Interviewer: What is the target?

Designer: A TlpA family protein disulfide reductase from Sphingobacteriaceae, possibly a single domain of it.

Interviewer: The target sequence is: MELSAQNLHSYKLITTKNDTLSRANLEEKIVLLNFWFIGCYPCMKEIPELNKIALSYKDRIMFIAISKDNSKEQINYFIKKFPFLFTQVLPNEELSKSLEITLYPTNILFNKDGKVVFKAEGYTENNLDSLKREIEKLIK

The starting nanobody, numbered sequentially along its chain, is: DVQLQASGGGSVQAGGSLRLSCVASQNTSDLLFAGWYRQVPGSQRERVALIFGEFTQYAGSVEGRFTISRDNAKNSIYLQMNNLKPEDSAVYYCRAIAGGDYWGQGTQVTVSS

Backbone model:
């Protein structure tokens, strides 16, 4: 089943600030989803570069990090020690299953029409370079 | 870089207890997290217990029986294993993240029925 950004709000995505992401947060927006967890070393290796990307496009892309299995308190503690500038979302098994998330990290980029235009599993410099190129195509 | 030295494995009858120790070459308060993993031959290492800050996390199969702890004065991470079962038999590895991903050598735990 193919998922679109237009369907994301139906998954009740709850942030670490106890907000639920709304349709307005997601519709007609470029969205980058990142799937990660505390203890995932490759996830941690990419976060500094993801932060640079988030700062570069902060008003043009919605950056969302979805934890596999961490509580709000655990995520807040981690970010205090190791900054992660994405909007932090609590575990959502239904979304993870629907997107077939089996490897970490996974980054999925949605265009403004809500279609997936990039998906990468695992940490490599090639994956990050490809992500940057795809973002630039969308921003043009 | 962090060196980790694991010890405390051995043989014990089911229902018994063991305490694993992992001594780190640098201050354990500087670790992002630490944990214990175990592996039986032919399988991937599985997470047993994780500690970061004041938080702990356990595999469901050991929750209530195993306790992970940290003693920063001794640069050590411990795994207290109570009510041991034959399925707990494995090589146990300690792990730490502190800028890099570091593993100790394994220590064998064998639980007989």
């Amino acid at each position: 089943m193919e998922l679109s950004a237009q369907n994301l709000h139906s998954y009740k995505l709850i942030t670490t600030k106890n907000d639920t992401l709304s349709r307005a947060n997601l519709e007609e927006k470029i969205v980058l989803l990142n799937f990660w967890f505390i203890g995932c070393y490759p996830c941690m290796k990419e976060i500094p570069e993801l932060n640079k990307i988030a700062l570069s496009y902060k008003d043009r892309i919605m950056f969302i990090a979805i934890s596999k299995d961490n509580s709000k308190e655990q995520i807040n503690y981690f970010i205090k020690k190791f900054p992660f500038l994405f909007t932090q979302v609590l575990p959502n098994e239904e979304l993870s299953k629907s997107l077939e998330i089996t490897l970490y990290p996974t980054n999925i980029l949605f265009n403004k029409d809500g279609k997936v235009v990039f998906k990468a599993e695992g940490y490599t410099e090639n994956n990050l370079d490809s992500l940057k190129r795809e973002i630039e195509k969308l921003i043009k | 870089d962090v060196q980790l030295q694991a010890s405390g494995g051995g043989s014990v009858q089911a229902g018994g207890s063991l305490r694993l120790s992992c001594v780190a070459s640098q201050n354990t308060s500087d670790l992002l997290f630490a944990g214990w993993y175990r592996q039986v031959p032919g399988s991937q290492r599985e997470r047993v217990a994780l500690i970061f800050g004041e938080f702990t996390q356990y595999a469901g199969s050991v929750e209530g029986r195993f306790t992970i702890s940290r003693d920063n004065a001794k640069n050590s991470i411990y795994l207290q294993m109570n009510n041991l079962k034959p399925e707990d038999s494995a090589v146990y590895y300690c792990r730490a993240i502190a800028g890099g991903d570091y593993w100790g050598q394994g220590t064998q735990v064998t639980v007989s029925s």

Where do they meet?

Designer: At a largely hydrophobic site, where the target's loop from Phe37 to Cys40 lies beside helices carrying Tyr41, Met44, Gln74 and Tyr77. Every structure here, and every gain, loss or tie, is computed rather than measured. Each step mutates the parent sequence, the best design so far.

Interviewer: What does L50R do, in CDR2?

Designer: It gives a poorer predicted binder. Leu50 only grazes the target's Ile38, and with arginine the complex cannot be placed reliably. A long, charged side chain may fit badly beside that nonpolar loop.

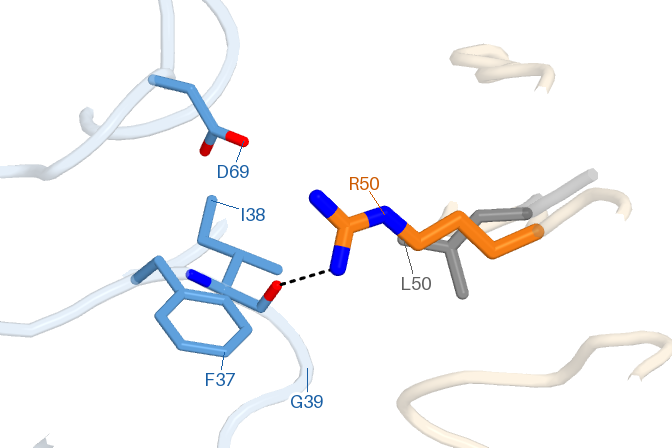
L50R near target Ile38 and Gly39, with the old side chain gray, the new one orange and target residues blue. Here and below, any dashes link polar atoms that lie close in one sampled model; the discussion ignores those that don't recur across predictions.

Interviewer: And G53I, in the same loop?

Designer: That is also a poorer predicted binder. Gly53 lightly touches the target's Tyr77, while the isoleucine variant has no dependable pose. The turn may need glycine's flexibility or small size.

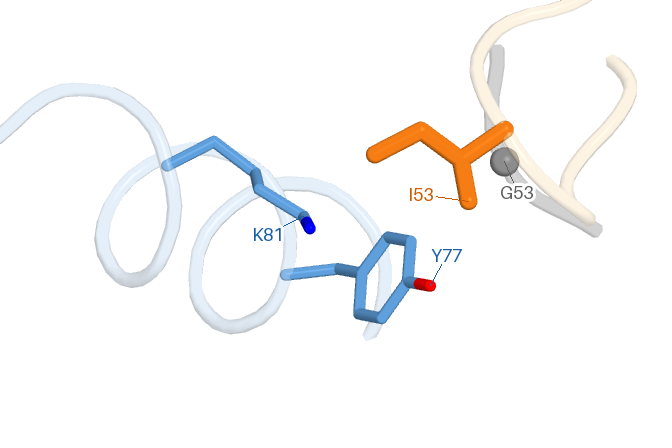
G53I with target Tyr77 and Lys81.

Interviewer: How about L50N+I97F?

Designer: It is a comparable predicted binder, so the parent sequence stays. Asn50 loses the faint touch on target Ile38. In CDR3, Phe97 keeps isoleucine's contacts with target Tyr41 and Met44 and adds Lys45 and Phe82. Extra contacts bring no net gain, though the mutations could offset each other.

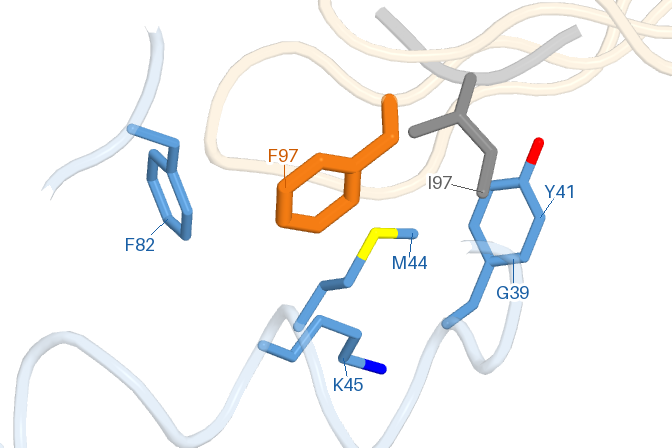
I97F with target Tyr41, Met44, Lys45 and Phe82.

Interviewer: What comes of F33R+F55L?

Designer: A much poorer predicted binder, with no trustworthy pose. In the parent sequence, CDR1's Phe33 rests against target Gly39 and Met44, and CDR2's Phe55 against Glu73, Gln74 and Tyr77. Losing either ring could be responsible.

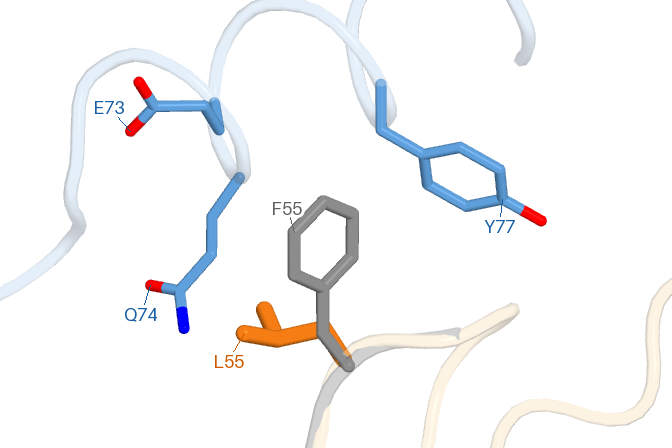
F55L, laid onto the earlier design's pose, with target Glu73, Gln74 and Tyr77.

Interviewer: And L31F+F33W, both in CDR1?

Designer: This pair makes a better predicted binder and becomes the parent sequence. Position 31 has no lasting target contact before or after. Trp33 keeps target Gly39 but drops Met44, while the binder's Leu32 gains Phe82. Larger rings may reseat the loop, but the contacts don't clearly explain the gain or credit either mutation.

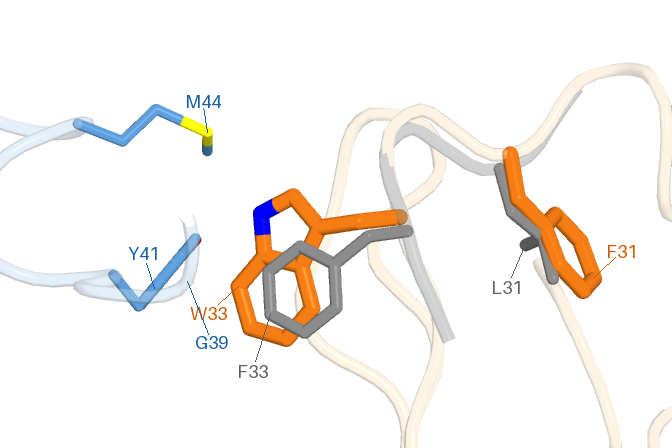
F33W and L31F with target Gly39, Tyr41 and Met44.

Interviewer: What follows from T28I+W33F?

Designer: The result is a far poorer predicted binder, and its placement is uncertain. Thr28, in CDR1, has no regular target contact, whereas Trp33 lies against target Gly39. Shrinking the ring is a plausible cause, but the starting design has Phe33 too, so the surrounding mutations probably matter.

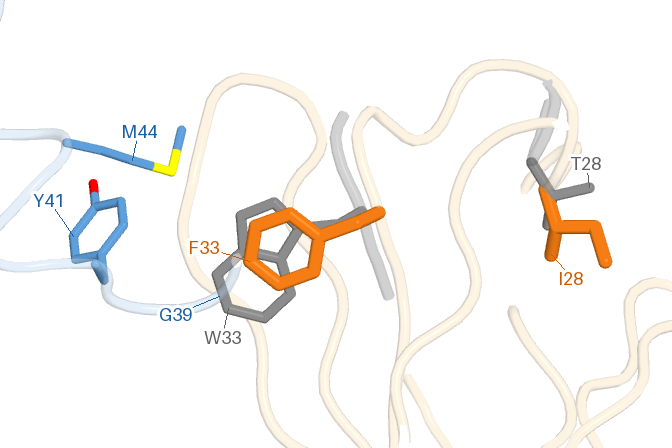
W33F and T28I with target Gly39, Tyr41 and Met44.

Interviewer: How does Q57R+D101E fare?

Designer: It is a better predicted binder, and both mutations carry forward. In CDR2, Gln57's hydrogen bond to target Gln74 gives way to Arg57's salt bridge with Asp69. In CDR3, Glu101 meets target Tyr41 just as aspartate does. Trp33 also gains target Cys40, Met44 and Phe78. The charge pair is an attractive explanation, though this step doesn't isolate it.

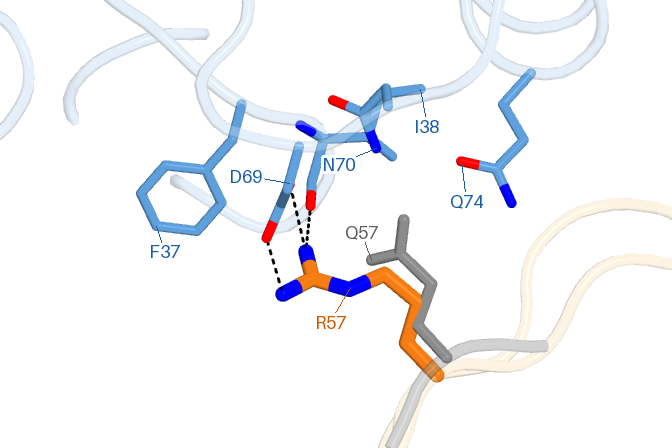
Q57R with target Asp69, Asn70 and Gln74.

Interviewer: What about R95G+E101D, in CDR3?

Designer: That yields a much poorer predicted binder. Arg95 brushes target Gly39 and Tyr41, glycine brushes only Tyr41, and Asp101 retains that tyrosine. The framework's Arg47 shifts its hydrogen bond from the target's Gly39 backbone to Ile38's and gains a salt bridge with Asp69, while the binder's Tyr37 bonds to Gly39. These new bonds don't compensate, perhaps because Arg95 supports CDR3's shape.

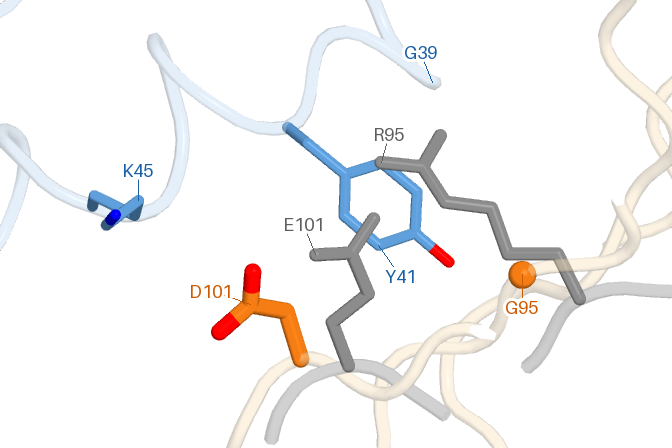
E101D and R95G with target Gly39, Tyr41 and Lys45.

Interviewer: And R57L+E101V?

Designer: The variant is a far poorer predicted binder, with no settled pose. Leucine cannot reproduce Arg57's salt bridge to target Asp69, and valine puts a short, nonpolar branch where Glu101 meets Tyr41. Either change could matter.

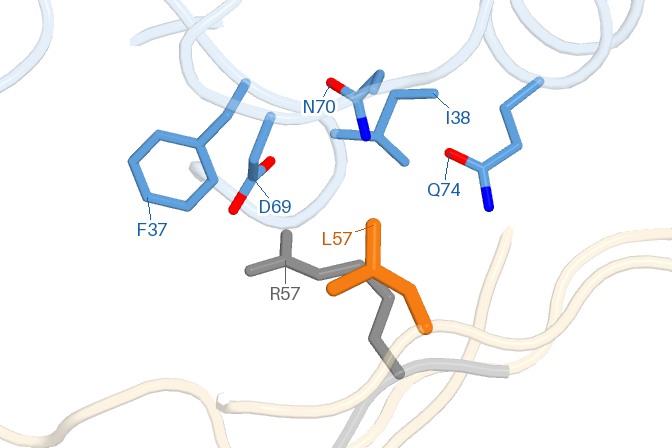
R57L with target Asp69, Asn70 and Gln74.

Interviewer: What happens with F52Y, in CDR2?

Designer: One added hydroxyl makes a much poorer predicted binder. Phe52 nestles among target Ile38, Gln74 and Tyr77, but the tyrosine variant cannot be positioned with confidence. The hydroxyl probably lacks room or a hydrogen-bonding partner.

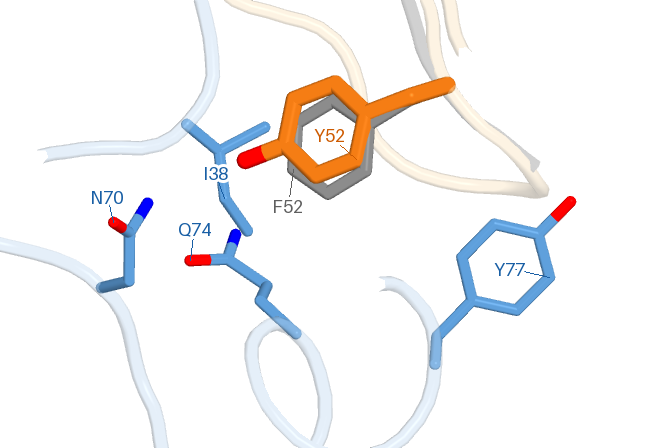
F52Y with target Ile38, Gln74 and Tyr77.

Interviewer: And I97L?

Designer: It too is a much poorer predicted binder. Leucine still meets target Tyr41 and Met44, but the binder's Leu32 loses Met44, and Trp33 loses Cys40 and Tyr41. Moving the side chain's branch point seems to disturb neighbouring CDR1. Phenylalanine is tolerated here in an earlier pair, so shape and context may matter more than size.

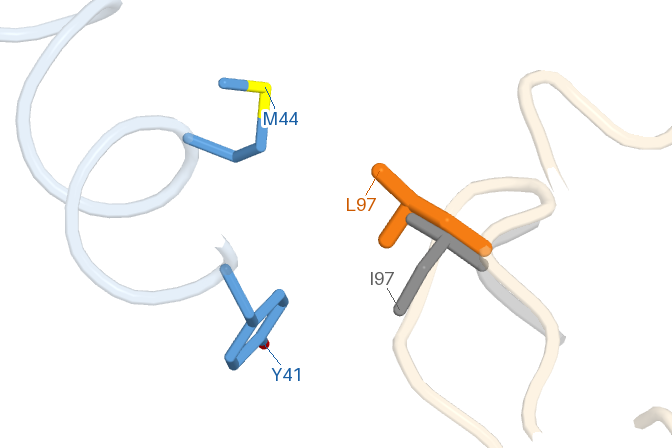
I97L with target Tyr41 and Met44.

Interviewer: What is the effect of E54P, in CDR2?

Designer: A better predicted binder emerges and takes over as the parent sequence. Glu54 has no consistent target contact, whereas proline leans against the target's Tyr77. Proline pairs well with aromatic rings and may also stiffen this turn.

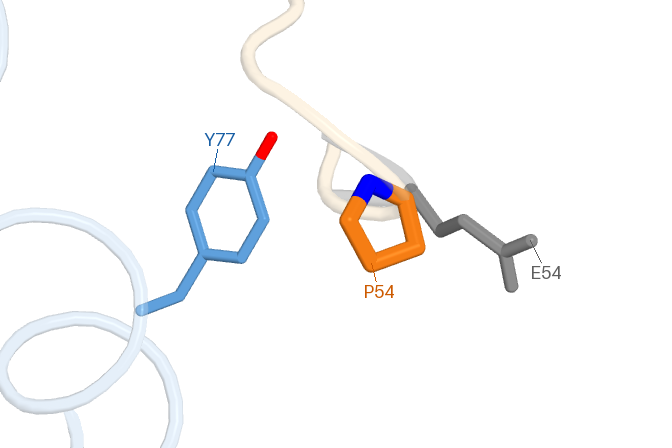
E54P with target Tyr77.

Interviewer: And G99P, in CDR3?

Designer: This gives a better predicted binder as well, and it is kept. Gly99 makes no persistent contact, and proline only skims target Tyr41 and Met44, while the binder's Leu32 loses Phe78. Contacts explain little here, so a more rigid loop may be the reason.

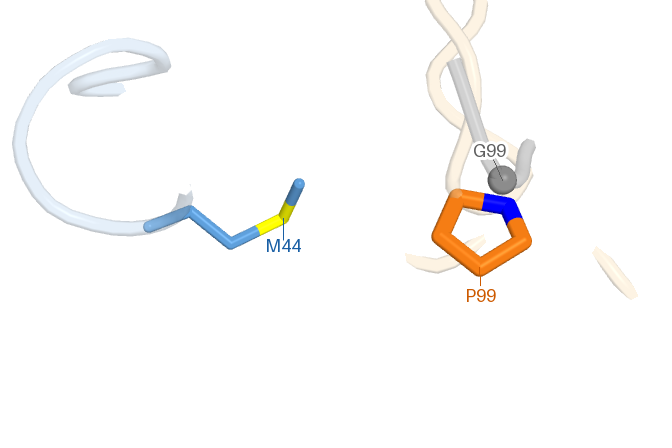
G99P with target Met44.

Interviewer: How does W33L+F55S turn out?

Designer: It is a far poorer predicted binder, lacking a credible pose. In the parent sequence, Trp33 spans target Gly39, Cys40, Tyr41, Met44 and Phe78, and Phe55 covers Glu73, Gln74 and Tyr77. Smaller side chains probably leave gaps, though the two effects can't be separated.

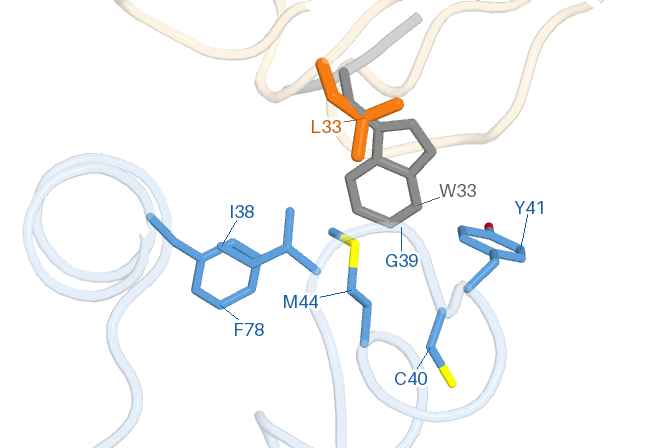
W33L with target Gly39, Cys40, Tyr41, Met44 and Phe78.

Interviewer: What about S29N+G100Y?

Designer: Together they make a poorer predicted binder. In CDR1, Asn29 loses serine's slight contact with target Lys81. In CDR3, Tyr100 merely grazes target Tyr41, as glycine does, so its bulk adds little. The binder's Arg47 also loses its hydrogen bond to target Gly39, which may contribute.

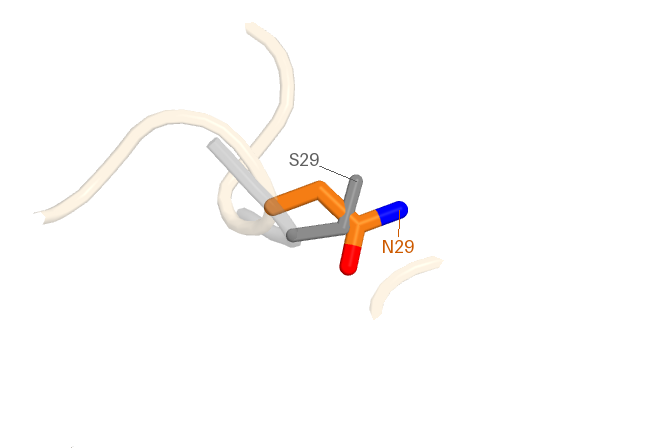
S29N, with no target residue close enough to be drawn.

Interviewer: And T28V+W33F?

Designer: A much poorer predicted binder results. Neither Thr28 nor Val28 holds a target contact. Phe33 keeps target Gly39 and Met44 but gives up tryptophan's reach to Cys40, Tyr41 and Phe78, and Arg47's bond to Gly39 disappears. This points toward the smaller ring, although both W33F variants also change position 28.

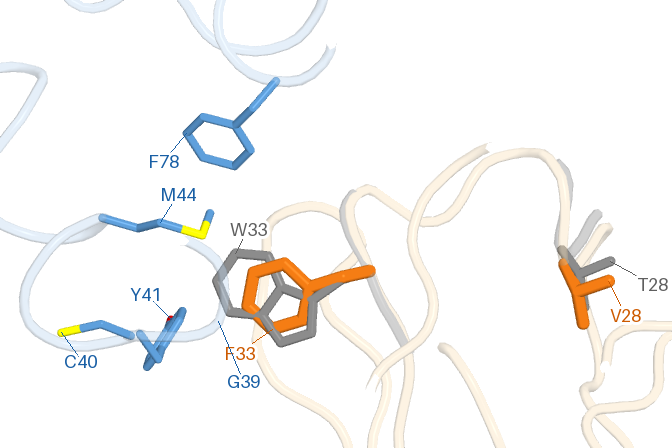
W33F and T28V with target Gly39, Cys40, Tyr41, Met44 and Phe78.

Interviewer: Which design is best overall?

Designer: The one carrying L31F+F33W+E54P+Q57R+G99P+D101E, a far better predicted binder than the start, with a confidently modelled interface. Its sequence is: DVQLQASGGGSVQAGGSLRLSCVASQNTSDFLWAGWYRQVPGSQRERVALIFGPFTRYAGSVEGRFTISRDNAKNSIYLQMNNLKPEDSAVYYCRAIAPGEYWGQGTQVTVSS

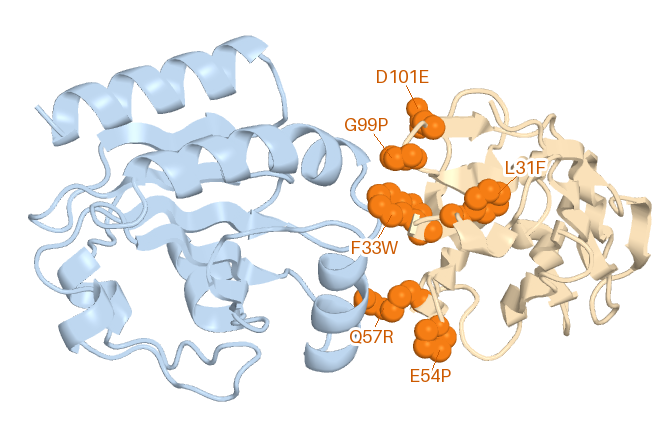
The final complex, target pale blue and binder pale orange, with side chains that differ from the start as orange spheres.

Interviewer: So what does this target want from a binder?

Designer: The predictions favor closely fitted hydrophobic side chains. Around target Gly39, Tyr41 and Met44, that means the binder's broad Trp33 with Ile97 alongside. Against the helix bearing Tyr77, it means Phe52, Pro54 and Phe55. Polar support comes from Arg57 pairing with target Asp69, Arg47 bonding to the Gly39 backbone, and Glu101 beside Tyr41. Proline also suits position 99.

They disfavor arginine at binder position 50, a hydroxyl on Phe52, a bulky branch at 53 and leucine at 97. On the evidence of paired mutations, they also favor keeping Arg95 and Arg57 and preserving the rings at 33 and 55.